# Mutations in a minibinder for a TssQ family lipoprotein

The starting design is a helical minibinder of 63 residues that rests its second and third helices against the target, a TssQ family T6SS-associated lipoprotein from a Burkholderiales bacterium. All structures and binding effects here are computed rather than measured, and may be mistaken.

Target sequence: MRGRRRAGAYLLLSLAAGCATTAAIEPSPEVVALFWGIGKPDLTSGIKRYQDGDYVAAKYYLTSALASGLVVDQDRVTAHKYLAFLYCAEGDIKLCYDEFVIALDIDRGFTLAPSEASHPVWGVVFDDLKSGADEEIDAPRN

Starting design: MTKEEIKKEIEELGKDPTPENIKALIKLIIRNGNMSKESREIAKEIIKKYWKEQEEIIKELKQ

Computed backbone of the complex, before any changes:
């Protein structure tokens, strides 16, 4: 039977990452502000607070992100989507609706994920908005 | 609809907050953005209560 191991004790040091570091290139705050906007860190914080169920903090950070400036259109859409969710959670249906309108003004292809679209409050709001959008949305107002 | 008619409709829909009545309430709010402050607060509290009940049901189903 060939089952015996000869354990050679090699003191092999894993020096494959010798002098080279694994540090990624991290853009300066000025570069972040230029390419993503001053509000990008607040957008990230607002989404996290929303996920944690801290809706007061989430609304603060999302509002701050938009006020500070987001360069990427998809980031602005995301901020308005989460604000709609927060307004609907508070029963502010008109504000919820208005935030979805803004998201669609930025990106006409904006839609909710299937798990989001089935929600018994904001799913109803968004469905009503999309039904009206099929009738006539020509040019954005404002 | 007059502002008084809107308030009465909100109150009627709130008496029995079925999914169908909540949908009707949501549409009423969207289509009557100039409703009184009083009506807006009544509708807001109906929707907020419904939201909390639905979130609790969803949480329990995940357990």
């Amino acid at each position: 039977m060939r089952g015996r191991r000869r354990a050679g004790a090699y003191l092999l040091l894993s020096l494959a990452a010798g002098c080279a570091t694994t540090a990624a290139i991290e853009p300066s705050p000025e570069v972040v502000a230029l390419f993503w906007g001053i509000g990008k860190p607040d957008l990230t914080s607002g989404i996290k607070r929303y996920q944690d169920g801290d809706y007061v903090a989430a609304k603060y950070y999302l509002t701050s992100a938009l006020a500070s400036g987001l360069v990427v259109d998809q980031d602005r859409v995301t901020a308005h989507k989460y604000l709609a969710f927060l307004y609907c959670a508070e029963g502010d249906i008109k504000l919820c609706y208005d935030e979805f309108v803004i998201a669609l003004d930025i990106d006409r292809g904006f839609t909710l994920a299937p798990s989001e679209a089935s929600h018994p409050v904001w799913g109803v709001v968004f469905d009503d908005l999309k039904s009206g959008a099929d009738e006539e949305i020509d040019a954005p107002r404002n | 609809m007059t502002k008084e008619e809107i308030k009465k409709e909100i109150e009627e829909l709130g008496k029995d907050p079925t999914p169908e009545n909540i949908k009707a309430l949501i549409k009423l709010i969207i289509r009557n953005g100039n409703m009184s402050k009083e009506s807006r607060e009544i509708a807001k509290e109906i929707i907020k209560k419904y939201w909390k009940e639905q979130e609790e049901i969803i949480k329990e189903l995940k357990q």

On binder helix 2, Lys23, Ile26, Ile29 and Ile30 cover a hydrophobic patch formed by target Ile93, Tyr97, Val121, Val124 and Val125, while Arg31 makes a salt bridge to target Asp128. On helix 3, Lys44, Ile47 and Lys48 lie along the target from Glu90 to Ile93. Further along, binder Tyr50, Trp51, Gln54 and Glu55 meet target Ala89 and the stretch from His119 to Trp122. Each design below is made from the running best and compared with it.

(1) Y50F, in helix 3, is a predicted gain. Binder Tyr50 lies against target Val121, whereas Phe50 reaches both Pro120 and Val121. These nonpolar partners offer little to a hydroxyl, which may explain why the plain ring suits them. Nearby contacts also shift: binder Ile47 picks up Val121, Trp51 trades Val121 for Pro120, and Gln54 leaves Pro120. This design becomes the running best.

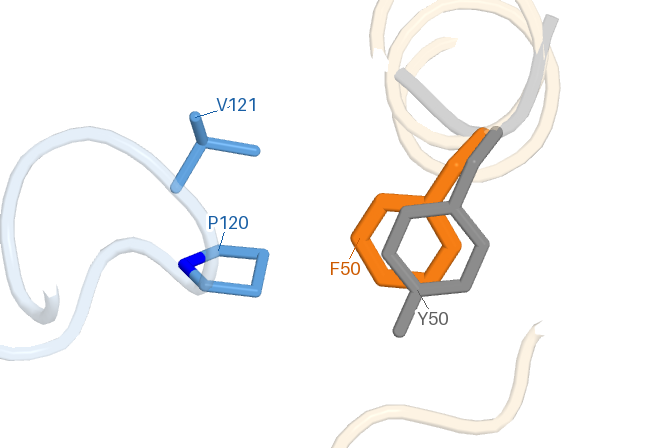
Y50F beside target Pro120 and Val121, with the old side chain in gray, the new one in orange and target residues in blue. In every panel, a dashed line is a polar contact in that particular model; only those that persist from model to model count as bonds in the text.

(2) A24D, in helix 2, is predicted to be harmless, though no improvement. Neither alanine nor aspartate keeps a steady contact with the target, so the added charge probably has little to act on. The running best is unchanged.

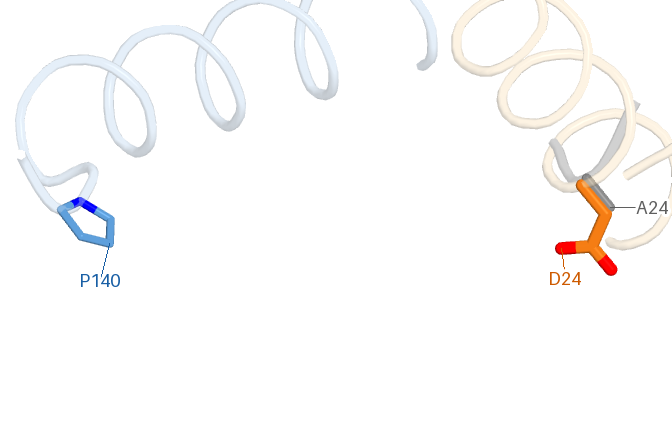
A24D, shown with target Pro140.

(3) With E9K, G33P, F50D and I58E together, the design ranks far worse and cannot be placed reliably on the target. Of the original residues, only binder Phe50 has steady target contacts. Putting a carboxylate against nonpolar Pro120 and Val121 is a plausible cause, although the four mutations are not separated.

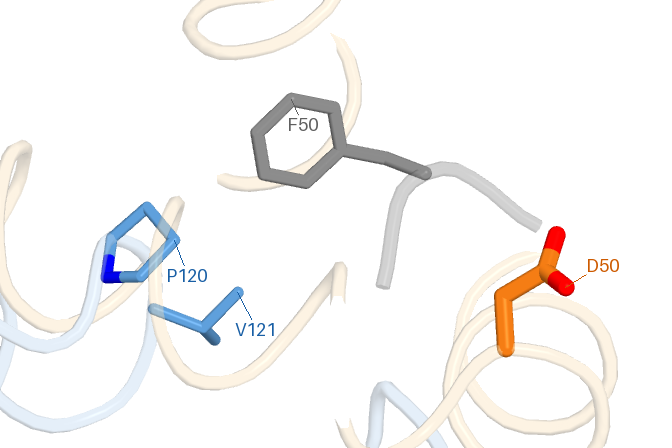
F50D laid onto the earlier design's pose, with target Pro120 and Val121.

(4) R40F, in helix 3, is expected to give a much weaker binder. Binder Arg40 only grazes target Lys94, and Phe40 only grazes Asp92, so the contacts do not explain the size of the loss. A hydrophobic ring may be poorly suited to this charged rim.

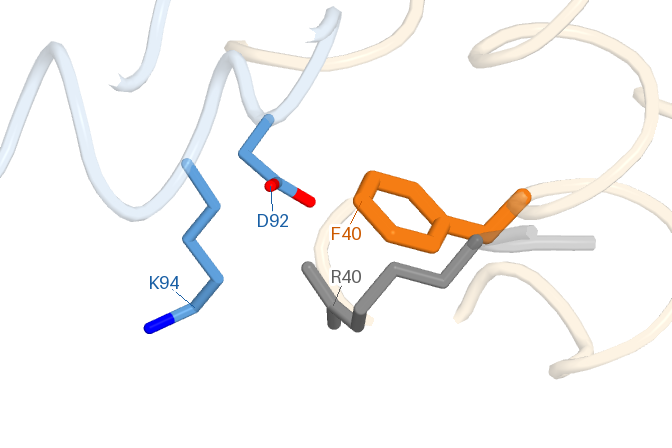
R40F near target Asp92 and Lys94.

(5) With E55F, predicted affinity falls steeply. In the running best, binder Glu55 hydrogen-bonds to target Tyr55, rather than to His119 as at the start. Phenylalanine cannot make that bond and just brushes the tyrosine. The likely cost is a polar partner removed with nothing to replace it.

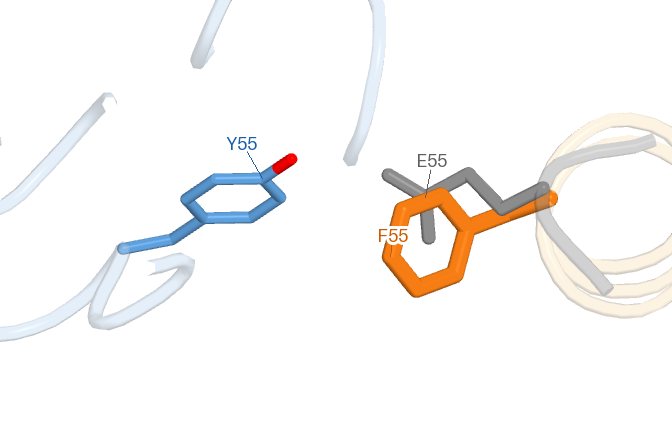
The binder mutation E55F beside target Tyr55.

(6) E9H in helix 1 and L28A in helix 2 together bring a large predicted loss. Neither position holds a steady target contact before or after, so the interface offers no explanation. Shortening Leu28 might loosen the binder's own helical packing, but its effect cannot be told apart from that of E9H.

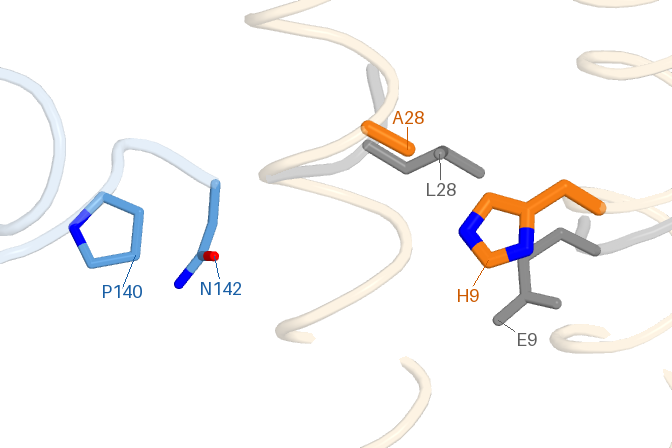
E9H and L28A, shown with target Pro140 and Asn142.

(7) The combination of K27R, R31Q, K44V and I47R is predicted to be very harmful, and no trustworthy binding pose emerges. Binder Lys27 only skims target Asp128, but Arg31 and Lys44 form salt bridges to Asp128 and Asp92, which glutamine and valine cannot keep. I47R also brings a charge to the nonpolar surface of target Gly91, Ile93 and Val121. Any of these changes could contribute.

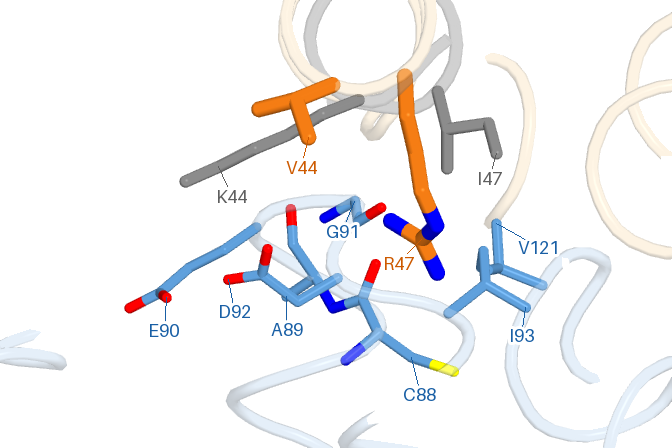
I47R and K44V laid onto the earlier design's pose, with target Cys88 through Ile93 and Val121.

(8) I30M, in helix 2, ranks far worse. Binder Ile30 sits against target Ile93, Tyr97 and Asp128. Methionine keeps the last two but exchanges Ile93 for Val125. Hydrophobicity alone is evidently not enough: the compact, branched isoleucine seems to fit against Ile93 in a way the longer, flexible chain does not.

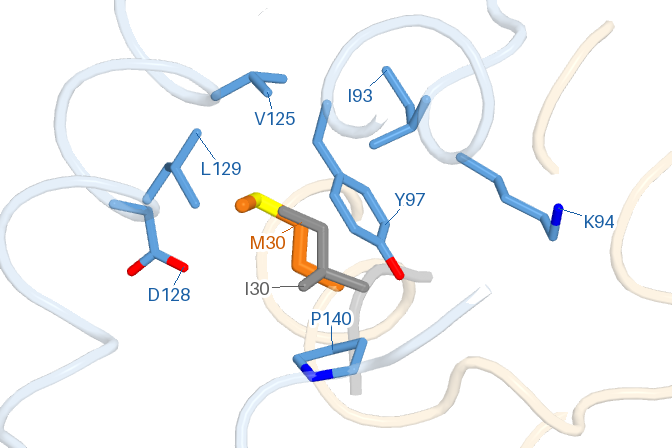
I30M among target residues including Ile93, Tyr97, Val125 and Asp128.

(9) A design carrying E9M, I26Y, L28A and I30A is expected to be a far weaker binder, and its position on the target is uncertain. Binder Ile26 normally nestles among target Ile93, Val121 and Val124, where tyrosine may be too bulky, while alanine at 30 would leave Ile93 and Tyr97 less covered. Positions 9 and 28, which have no steady contacts in the running best, also change in design 6 and may share responsibility.

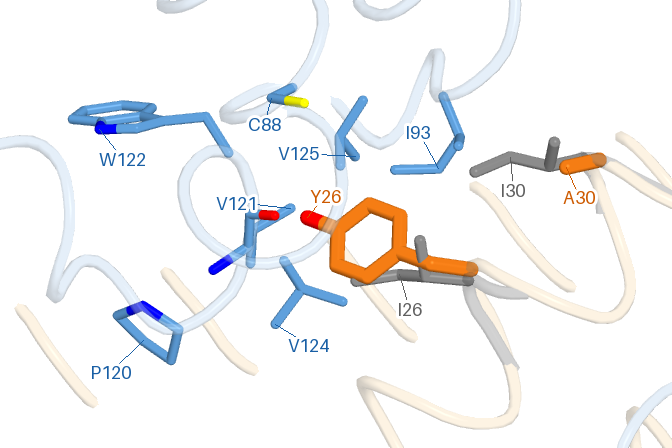
I26Y and I30A laid onto the earlier design's pose, with target residues including Ile93, Val121, Val124 and Val125.

(10) With I29V and G33P, predicted affinity rises. Binder Val29 keeps the contact that isoleucine makes with target Ile93, and loop position 33 has no steady target contact as either residue. The contacts therefore do not account for the gain. Proline may stiffen the loop between helices 2 and 3, or valine may fit more comfortably. Both mutations are carried into the new running best.

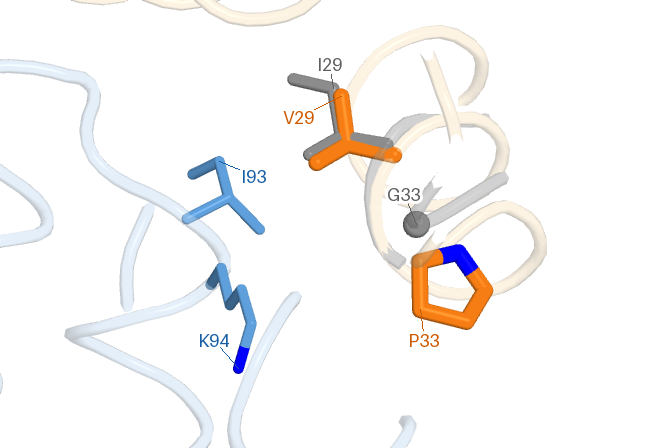
I29V and G33P, shown with target Ile93 and Lys94.

(11) K7L, in helix 1, ranks about the same. Neither side chain engages the target. A salt bridge between binder Lys44 and target Asp92, absent from the current running best, reappears without a clear benefit, suggesting that this pairing is not decisive. K7L is not kept.

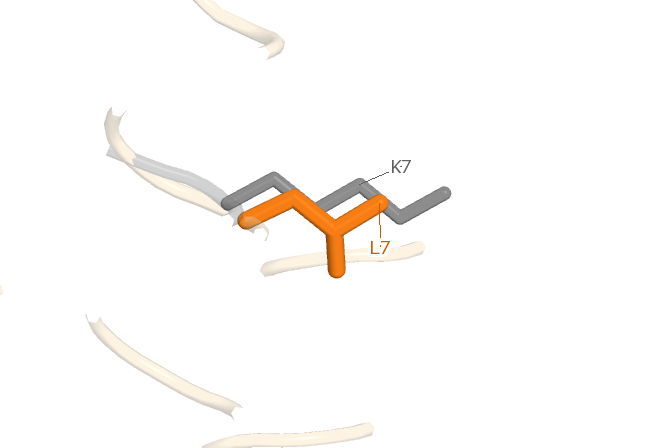
K7L, with no target residue close enough to be drawn.

(12) K48V and E53K, both in helix 3, produce a large predicted loss. Binder Val48 still touches target Glu90, but lacks lysine's complementary charge and is less favorable in a helix. Position 53 makes no steady target contact either way. Elsewhere, binder Lys44 loses Asp92, Ile47 loses Gly91 and Phe50 loses Val121, suggesting that one or both mutations unsettle how the whole helix sits.

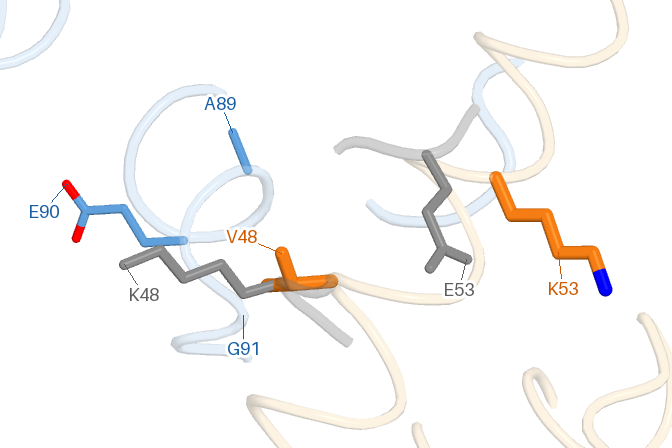
K48V and E53K, shown with target Ala89, Glu90 and Gly91.

(13) N34D, K37E, W51Y and E55Q are together predicted to be helpful. Binder Trp51 lies against target Ala89, His119 and Pro120. Tyr51 keeps the first two, gives up Pro120, and adds Trp122 and target Tyr55, to which it also hydrogen-bonds. Binder Gln55 loses the glutamate's bond to that tyrosine and only grazes it. The bond thus passes to position 51, which may be why its loss at 55 is tolerated here but not in design 5. Positions 34 and 37 make no steady target contacts. No single mutation can be credited, and all four enter the running best.

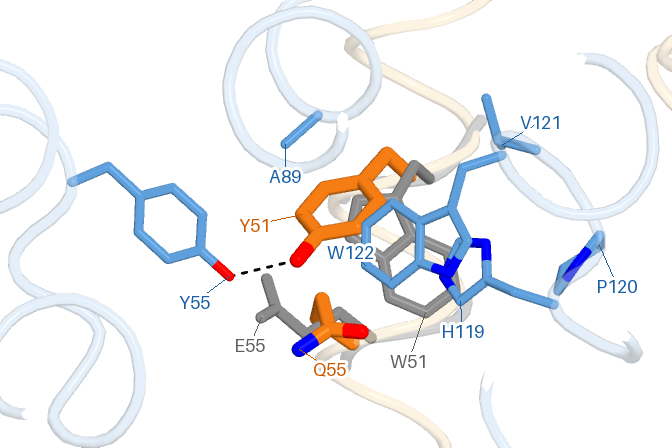
W51Y and E55Q with target Tyr55, Ala89 and His119 through Trp122.

(14) With I26F, I47Y, K48S and Y51N, predicted affinity drops sharply and the model finds no dependable pose. Binder Ile26 and Ile47 both contact target Ile93 and Val121, and larger aromatic rings could crowd this shared patch. Ser48 would offer no charge to target Glu90, and Asn51 lacks the ring that lies against Tyr55 and Trp122. Their separate contributions are unknown.

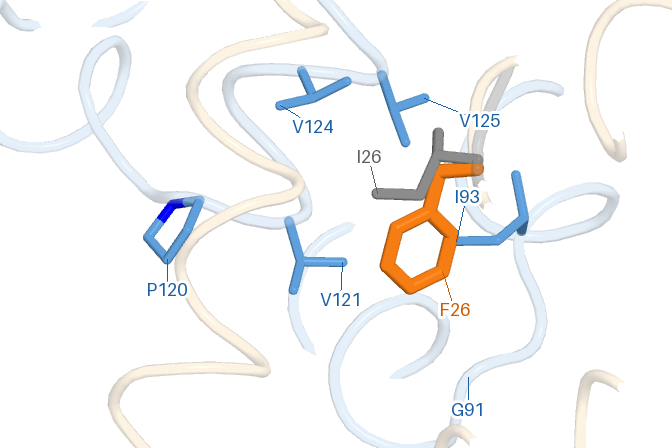
I26F laid onto the earlier design's pose, with target residues including Ile93, Val121, Val124 and Val125.

(15) The pair F50N and Y51F ranks far worse. Binder Asn50, small and polar, no longer holds target Pro120 and Val121. Phe51 keeps the packing of the tyrosine it replaces but cannot hydrogen-bond to target Tyr55. Either loss could matter.

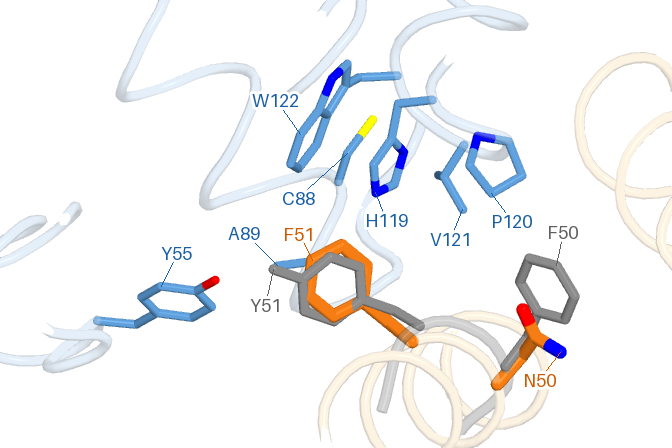
Y51F and F50N among target residues including Tyr55, Pro120, Val121 and Trp122.

(16) F50L alone is predicted to be very harmful. Although hydrophobic, binder Leu50 makes no steady contact with target Pro120 or Val121, and neighboring Tyr51 stops packing against target Tyr55. Position 50 appears to need the reach and flat face of an aromatic ring, which also fits the outcomes of the designs with aspartate and asparagine there.

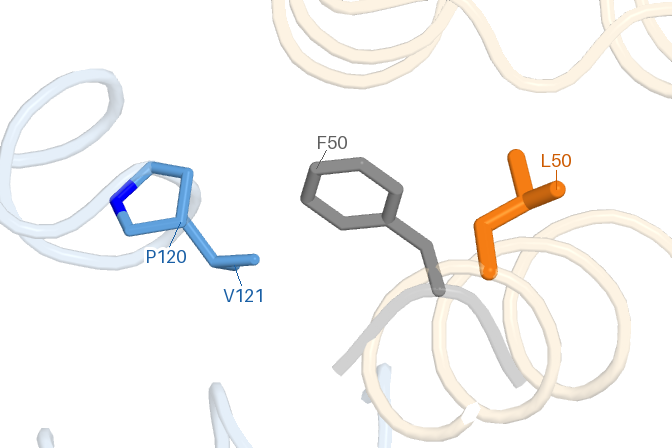
F50L beside target Pro120 and Val121.

(17) V29A, R31L, K48Y and Y51R together are expected to give a much weaker binder, for which no reliable placement is found. Binder Ala29 would offer less surface to target Ile93, while Leu31 and Tyr48 remove the positive charges facing Asp128 and Glu90. Arg51 puts a flexible, charged chain where a ring meets target Tyr55, Ala89, His119 and Trp122. The loss cannot be assigned to any one mutation.

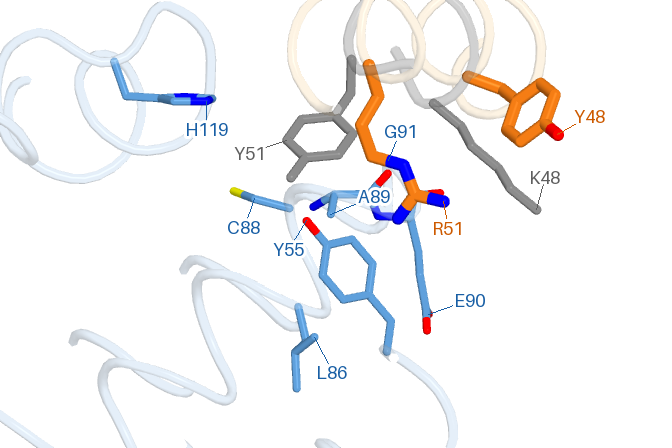
Y51R and K48Y laid onto the earlier design's pose, with target residues including Tyr55, Ala89, Glu90 and His119.

The best design overall is design 13, which carries I29V, G33P, N34D, K37E, Y50F, W51Y and E55Q. It ranks far better than the start, and its interface is predicted with confidence.

Final design: MTKEEIKKEIEELGKDPTPENIKALIKLVIRNPDMSEESREIAKEIIKKFYKEQQEIIKELKQ

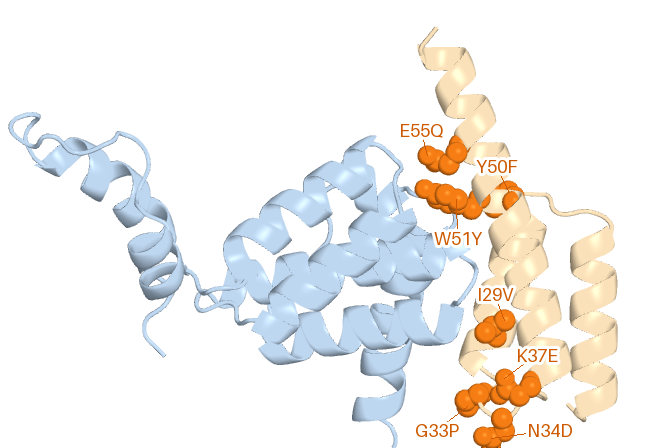
The whole final complex, with the target in pale blue, the binder in pale orange and side chains that differ from the start as orange spheres.

For this target, the predictions favor branched aliphatic side chains over the patch around Ile93, Val121 and Val125: isoleucine at binder positions 26, 30 and 47, and valine at 29. They favor phenylalanine at 50 against target Pro120 and Val121, and tyrosine at 51, which combines ring packing with a hydrogen bond to target Tyr55. At the edges, the best design keeps Arg31 paired with target Asp128, and Lys44 and Lys48 beside Asp92 and Glu90, though none of these is tested alone.

Single mutations argue against methionine at binder position 30, leucine at 50, and phenylalanine at 40 or 55. Combined mutations suggest, less firmly, avoiding charged or bulky aromatic residues at the central isoleucines and polar residues at 50. Positions without steady target contacts still need care: the mutations at 7 and 24 are predicted to be harmless, but E9H with L28A brings a large predicted loss.